# Side-chain swaps in a minibinder against a SnoaL-like protein

The binder covers a stretch of β-sheet and its bordering loops on a SnoaL-like domain-containing protein from Pseudomonadota. This surface mixes aromatic, aliphatic and charged side chains, and the 74-residue binder lays two helices across it.

Target sequence: MTMLGKSRAELIRGYFSAYQANNKAAVAAVLADDFTFTSPYDDAINRATYFERCWPDSPAFSSIVIERICEDEDAAFVLYRCETADGKTFRNTELHLFHDDRLRAVEVYFGASYRDGVFVAQKPSS

Starting binder: MTAADIKLILEIMEFALDFLDALLQQARRHVKAGGGTDPKLLAEEAQALGNLHDYKRAYQWLYRIYERQKKAEQ

Computed backbone of the complex, before any changes:
């Protein structure tokens, strides 16, 4: 439970809103100092490596829509849909782990990705 | 939050687990192609296996929530 009485869903929505606005400082402010990020290509990389490797050089998303949030204990499972600036659409699930009022870990589950209704690979940014 | 909602979340995780398993099998093929003793390739295989194992634990956690919710809706 968040200490300000806000649900973790509200904190998660603010995080994605900051991400969509390309507001790196706002995203950094919600991450714990010992934050780790995991994806199929990144195995618990630390906070500095996450921003170096994963933060886009320019706004990459035309939309991010949170579709479902399932909260349990100190975690949330978040289903969201993205559209990229280059016309891809996909859904992902993320596991968000919290410590106090900070995001301690994110683990990304890539869903299928499409362009003009045709399946394409979700290619990570190098 | 309905069981159907949780099932949608699980379906994305299932797709991701299949992808991670494919990455592990590729890492295993690389180890074999490199003679089976290359420490860099062995480390990459171990990392892929650990990642898949961690992802399965998170999936099992949400699956238990799903089963509980499904039962509550009966």
């Amino acid at each position: 439970m968040t200490m300000l009485g806000k649900s973790r869903a509200e904190l998660i929505r603010g995080y994605f809103s900051a991400y969509q606005a390309n507001n790196k400082a706002a995203v950094a402010a919600v991450l714990a100092d010992d934050f780790t990020f995991t994806s199929p290509y990144d195995d618990a990389i630390n906070r500095a490596t996450y921003f170096e490797r994963c933060w886009p050089d320019s706004p990459a998303f035309s939309s991010i829509v949170i579709e479902r949030i399932c909260e349990d204990e100190d975690a949330a499972f978040v289903l969201y849909r993205c559209e990229t600036a280059d016309g891809k659409t996909f859904r992902n699930t993320e596991l968000h782990l919290f410590h106090d009022d900070r995001l301690r870990a994110v683990e990304v589950y890539f869903g299928a990705s499409y362009r003009d209704g045709v399946f394409v690979a979700q290619k990570p940014s190098s | 939050m309905t069981a159907a909602d949780i099932k949608l979340i699980l379906e994305i995780m299932e797709f991701a687990l299949d992808f991670l398993d494919a990455l592990l099998q590729q890492a295993r093929r690389h180890v074999k192609a490199g003679g089976g003793t290359d420490p860099k390739l062995l480390a990459e295989e171990a990392q892929a296996l650990g990642n898949l194992h961690d992802y399965k634990r998170a999936y099992q956690w949400l699956y238990r929530i799903y089963e509980r919710q499904k039962k509550a809706e009966q």

All structures and outcomes here are computed, and none is confirmed by experiment. Each variant is made from, and compared with, the best design so far, called the reference. Swapped residues always belong to the binder.

## Aspartate 5 to glutamate, alanine 16 to serine

In helix 1, Asp5 forms a salt bridge with target Arg68, and Ala16 rests on target Tyr109. Is this variant predicted to bind better?

Prediction: No, far worse. It has no reliable pose, so contacts cannot explain the loss or single out either swap.

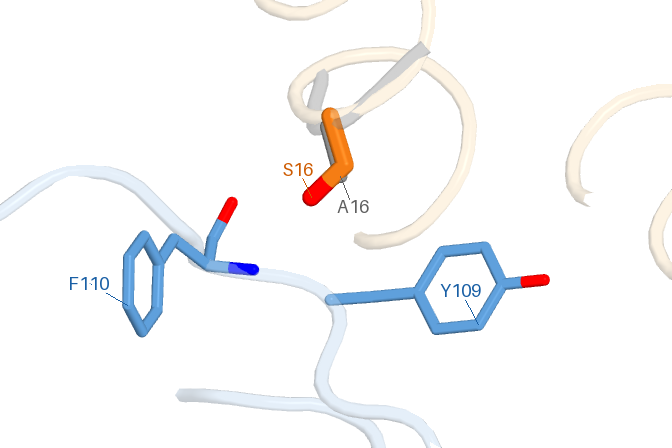
Alanine 16 to serine, overlaid on the reference pose, with the old side chain gray, the new one orange, and target Tyr109 and Phe110 blue. In every panel, a dashed line is a polar contact in that particular model; a bond that most other predictions lack is treated as absent in the text.

## Isoleucine 12 to asparagine

Ile12, in helix 1, lies against target strand residues Leu79, Arg91, Asn92 and Thr93. Does asparagine hurt binding?

Prediction: No, it helps greatly, and this variant becomes the reference. Asn12 hydrogen-bonds to target Thr93 and to the backbone of Arg91 and Thr93, while binder Ile9 loses its backbone bond to Thr93. The amide probably satisfies polar groups that isoleucine could only cover.

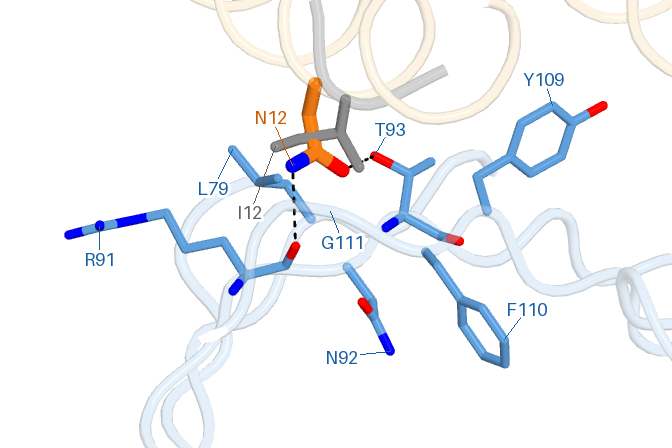
Isoleucine 12 to asparagine, beside target Leu79, Arg91, Asn92 and Thr93.

## Isoleucine 6 to lysine, asparagine 12 to aspartate

Ile6, in helix 1, touches target Cys70, and Asn12 bonds to target Arg91 and Thr93. How does this variant fare against the reference?

Prediction: It fares far worse, with no dependable pose. Aspartate cannot donate the amide's hydrogen bonds, and burying either new charge could be costly, but the two effects cannot be separated.

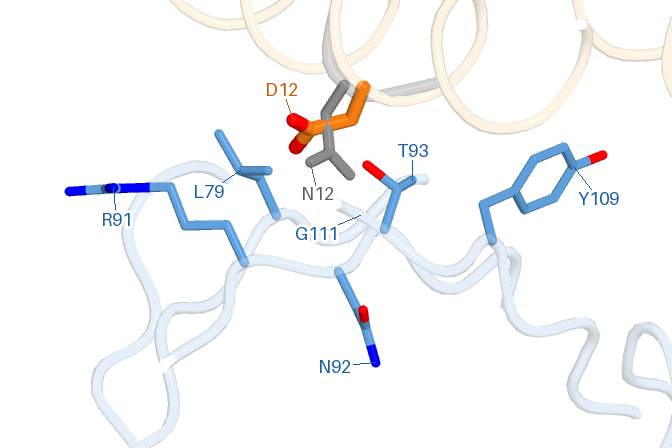
Asparagine 12 to aspartate, overlaid on the reference pose near target Arg91 and Thr93.

## Glycine 50 to lysine, aspartate 54 to arginine

Neither Gly50 nor Asp54, both in helix 2, keeps consistent contact with the target. Is binding gained or reduced?

Prediction: Gained, and both swaps join Asn12 in the new reference. Lys50 and Arg54 each form a salt bridge with target loop residue Asp43, and Arg54 also touches target Thr38. Complementary charge is the likely benefit, though each swap's share is unknown.

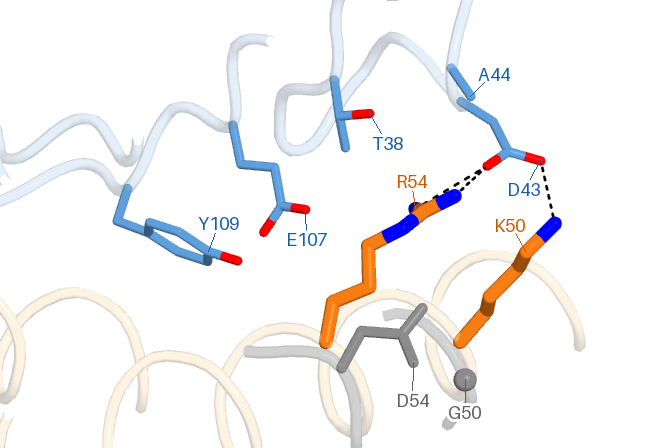
Glycine 50 to lysine and aspartate 54 to arginine, near target Thr38 and Asp43.

## Isoleucine 9 to leucine, phenylalanine 19 to tryptophan

In helix 1, Ile9 meets target Arg68, Leu79 and Thr93, while Phe19 nestles among target Pro40, Tyr41, Phe110 and Gln122 through Pro124. Do these swaps leave affinity intact?

Prediction: No, modelled affinity drops. Leu9 trades target Thr93 for Phe77, and Trp19 loses target Tyr41. Both stay hydrophobic, which suggests a poorer shape at one or both sites.

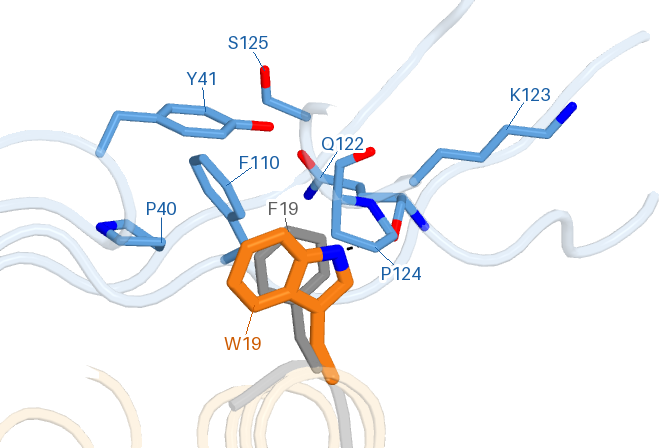
Phenylalanine 19 to tryptophan, among target Pro40, Tyr41, Phe110 and Pro124.

## Methionine 1 to phenylalanine, alanine 16 to tryptophan

Met1, at the binder's tip, touches target Arg68, Ile69 and Cys70. Ala16 meets target Tyr109 and shares a backbone hydrogen bond with target Phe110. Is this variant expected to be the better binder?

Prediction: No, it is much worse. Phe1 shifts to target Cys70 and Glu71, and Trp16 to target Phe110, Gly111 and Gln122. Binder Phe19 loses target Pro40 and Tyr41. Bulk at position 16 may displace the helix, although Phe1 could contribute.

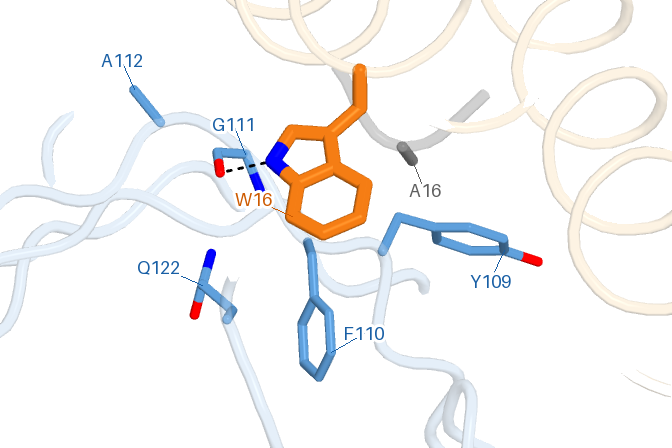
Alanine 16 to tryptophan, near target Tyr109, Phe110, Gly111 and Gln122.

## Leucine 8 to valine

Leu8, in helix 1, leans on target Arg68. Does valine hurt binding?

Prediction: No, computed binding is essentially unchanged, and the reference keeps leucine. Val8 only grazes target Arg68, Leu79 and Arg91, suggesting that close packing here matters little.

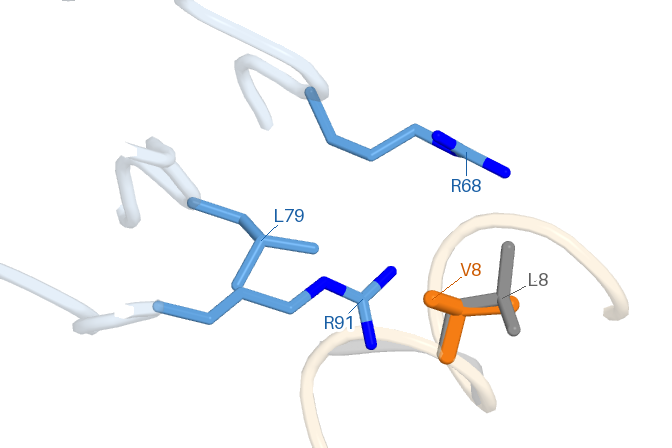
Leucine 8 to valine, near target Arg68, Leu79 and Arg91.

## Tryptophan 61 to arginine

Trp61, in helix 2, hydrogen-bonds to target Asp72 and covers target Ala75, Phe77, Leu95 and Leu97. How does arginine compare?

Prediction: It fares about equally and is not kept. Arg61 retains target Phe77 and forms salt bridges with target Asp72, Glu73 and Asp74, which may offset the lost hydrophobic contact.

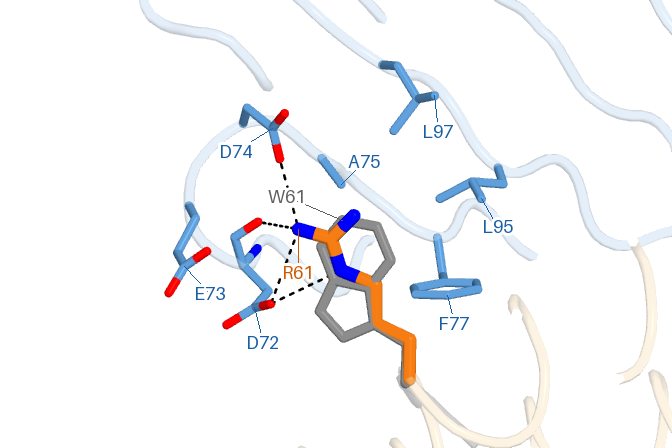
Tryptophan 61 to arginine, beside target Asp72, Glu73, Asp74 and Phe77.

## Phenylalanine 19 to tyrosine, glutamine 26 to phenylalanine

Phe19 sits between the target's Pro40 loop and its tail. Further along helix 1, Gln26 bonds to the backbone of target Ser125. Is binding gained or reduced?

Prediction: Sharply reduced. Tyr19 merely brushes target Ala121 and Gln122, Phe26 finds no lasting partner, and other binder residues lose contacts with target Pro40, Asp43 and Pro124. A poorly accommodated hydroxyl, the missing hydrogen bond, or both may be responsible.

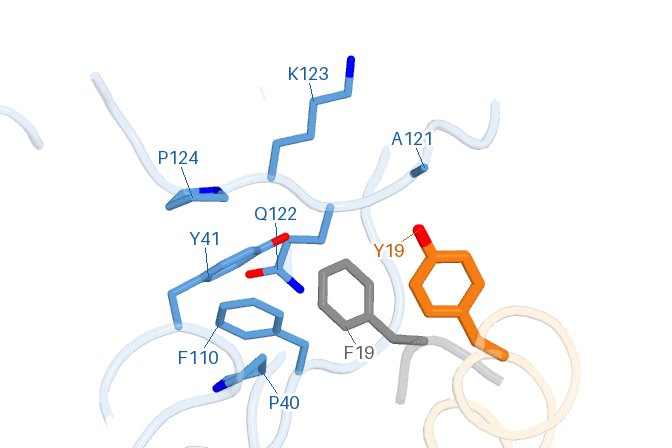
Phenylalanine 19 to tyrosine, with target Pro40, Tyr41, Ala121 and Gln122.

## Arginine 54 to histidine, tryptophan 61 to arginine

Arg54 pairs with target Asp43, and Trp61 covers the patch around target Phe77. Is affinity preserved?

Prediction: No, expected affinity falls. His54 hydrogen-bonds to target Glu107, and Arg61 pairs with target Asp72. Since Arg61 alone is about neutral, the lost salt bridge from position 54 is the likelier cause.

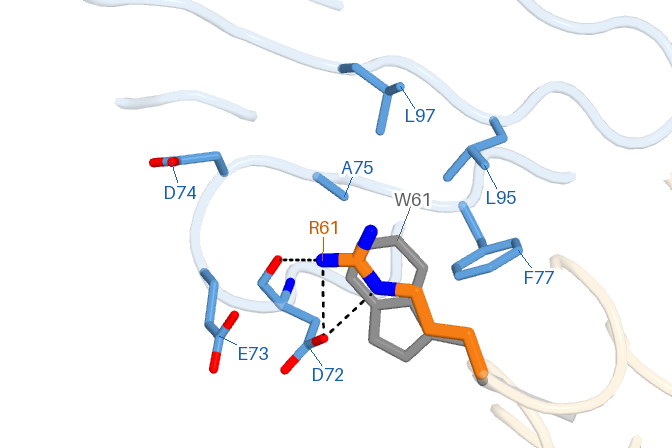
Tryptophan 61 to arginine within the double swap, near target Asp72 and Phe77.

## Isoleucine 9 to glutamate, leucine 62 to methionine

Ile9 contacts target Arg68, Leu79 and Thr93, and Leu62, in helix 2, touches target Phe77. Is this variant predicted to bind better?

Prediction: No, far worse. Met62 keeps that contact, Glu9 lies against target Phe77 and Leu79, and binder Asn12 loses its bond to target Thr93. Placing a charge on a hydrophobic surface is a plausible cost, but methionine may share the blame.

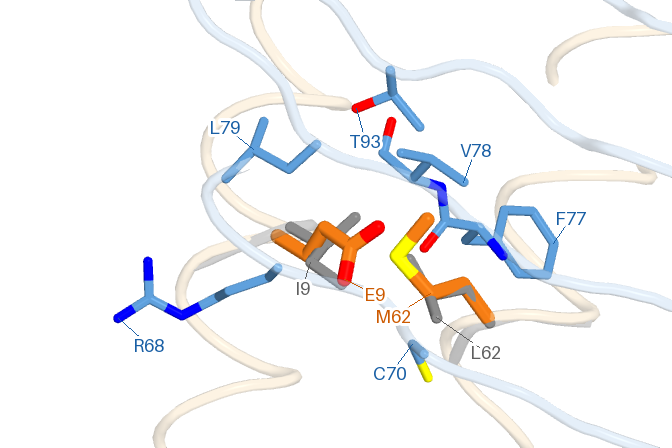
Isoleucine 9 to glutamate and leucine 62 to methionine, near target Phe77, Leu79 and Thr93.

## Tryptophan 61 to tyrosine

Trp61 spans target Asp72 and the neighbouring hydrophobic patch. Does tyrosine hurt binding?

Prediction: No, modelled binding is about the same, and tryptophan stays. Tyr61 loses target Leu95 and Leu97 but, like tryptophan and arginine, bonds to target Asp72 and touches Phe77. That combination may be sufficient.

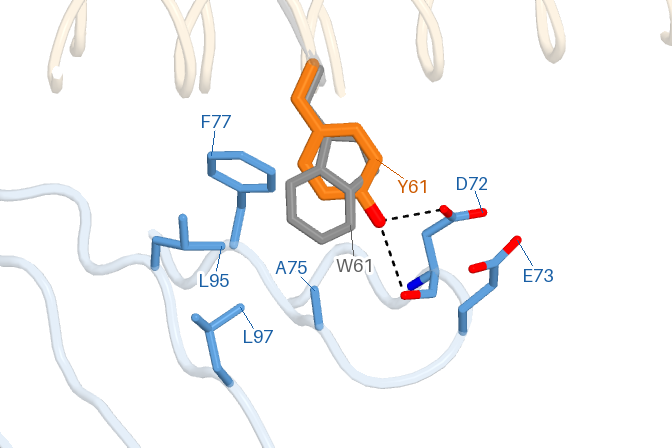
Tryptophan 61 to tyrosine, beside target Asp72, Ala75 and Phe77.

## Leucine 62 to phenylalanine

Leu62 rests against target Phe77. How does phenylalanine fare in its place?

Prediction: Far worse. Phe62 touches target Phe77 and Cys70, while binder Ile65 loses Cys70. The ring may crowd the site, but these contacts hardly explain so large a loss.

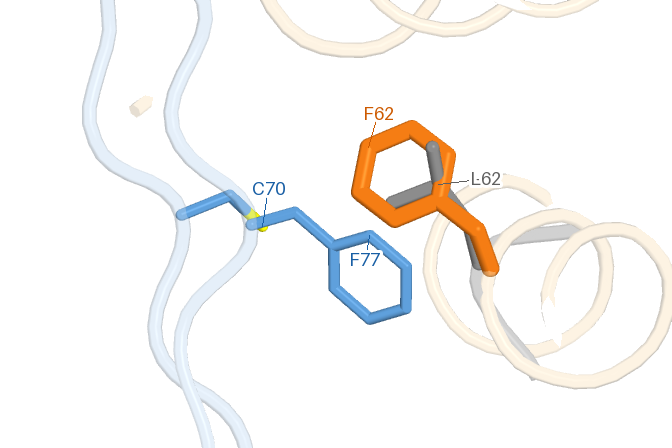
Leucine 62 to phenylalanine, beside target Cys70 and Phe77.

## Leucine 23 to serine

Leu23, in helix 1, contacts target Pro40 and Pro124. Is binding gained or reduced with serine?

Prediction: Reduced. Ser23 scarcely reaches Pro124, and binder Leu20 also loses Pro40. A small polar side chain probably cannot cover these nonpolar rings.

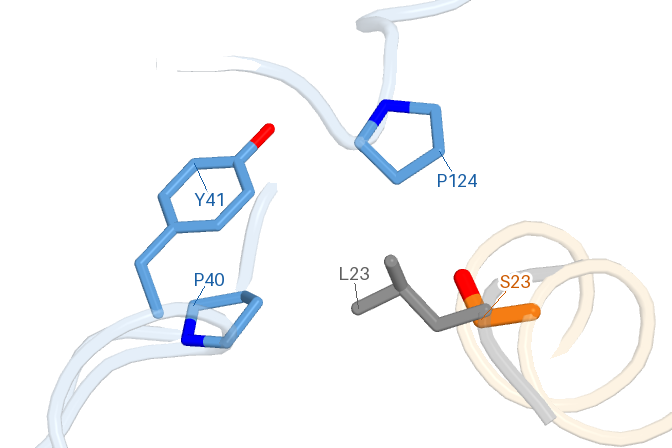
Leucine 23 to serine, near target Pro40, Tyr41 and Pro124.

## Phenylalanine 15 to serine

Phe15, in helix 1, lies over target Gly111, Ala112 and Phe119. Does serine leave affinity intact?

Prediction: Yes, computed affinity is roughly intact, and the reference stands. Ser15 keeps only Gly111, while binder Asn12 shifts a hydrogen bond from the backbone of target Ala112 to that of Thr93. Despite its contacts, the ring appears dispensable.

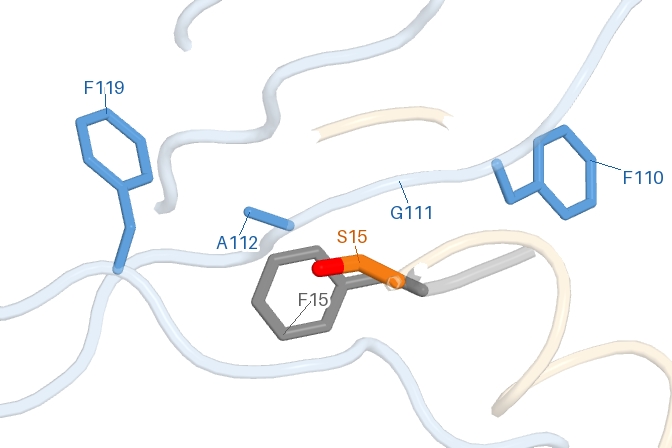
Phenylalanine 15 to serine, near target Gly111, Ala112 and Phe119.

## Asparagine 12 to threonine

Asn12 hydrogen-bonds to target Thr93 and the backbone of target Arg91 and Ala112. Is the threonine variant predicted to be the better binder?

Prediction: No, it is worse. Thr12 touches target Leu79, Arg91 and Asn92 without making those bonds, and binder Ala22 and Gln26 lose their contacts with the target's tail. Threonine likely lacks the amide's reach and geometry.

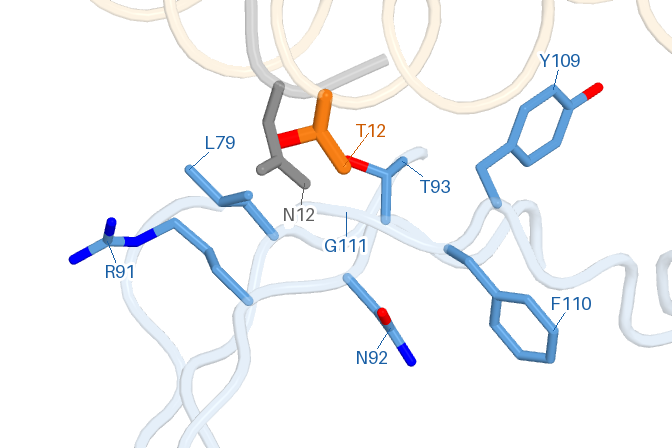
Asparagine 12 to threonine, beside target Leu79, Arg91, Asn92 and Thr93.

## What this target wants from a binder

The best design overall carries isoleucine 12 to asparagine, glycine 50 to lysine and aspartate 54 to arginine. It is predicted to bind far better than the start, with a confidently modelled interface.

Final binder: MTAADIKLILENMEFALDFLDALLQQARRHVKAGGGTDPKLLAEEAQALKNLHRYKRAYQWLYRIYERQKKAEQ

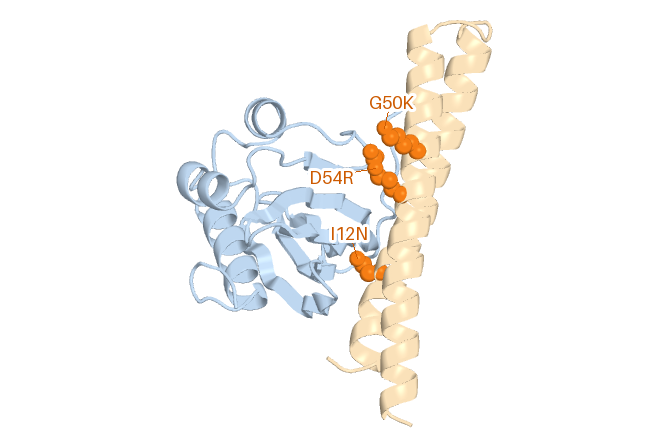
The final complex, with the target pale blue, the binder pale orange, and the changed side chains Asn12, Lys50 and Arg54 as orange spheres.

The predictions favor a neutral amide at binder position 12, bonding to the target's strands, and positive charge at positions 50 and 54, facing target Asp43. Around these they favor well-fitted hydrophobic binder residues: Ile9 and Leu62 on the sheet, a small Ala16 against target Tyr109, and Phe19 and Leu23 against the target's prolines. The evidence for positions 9, 16, 19, 50 and 54 comes only from paired swaps.

Binder positions 8 and 15 tolerate smaller residues, and position 61 accepts tryptophan, tyrosine or arginine, each reaching target Asp72 and Phe77. The predictions argue against isoleucine or threonine at 12, serine at 23 and phenylalanine at 62. Less directly, they also discourage negative charge at 9 or 12, histidine at 54, and extra bulk at 16 or 19.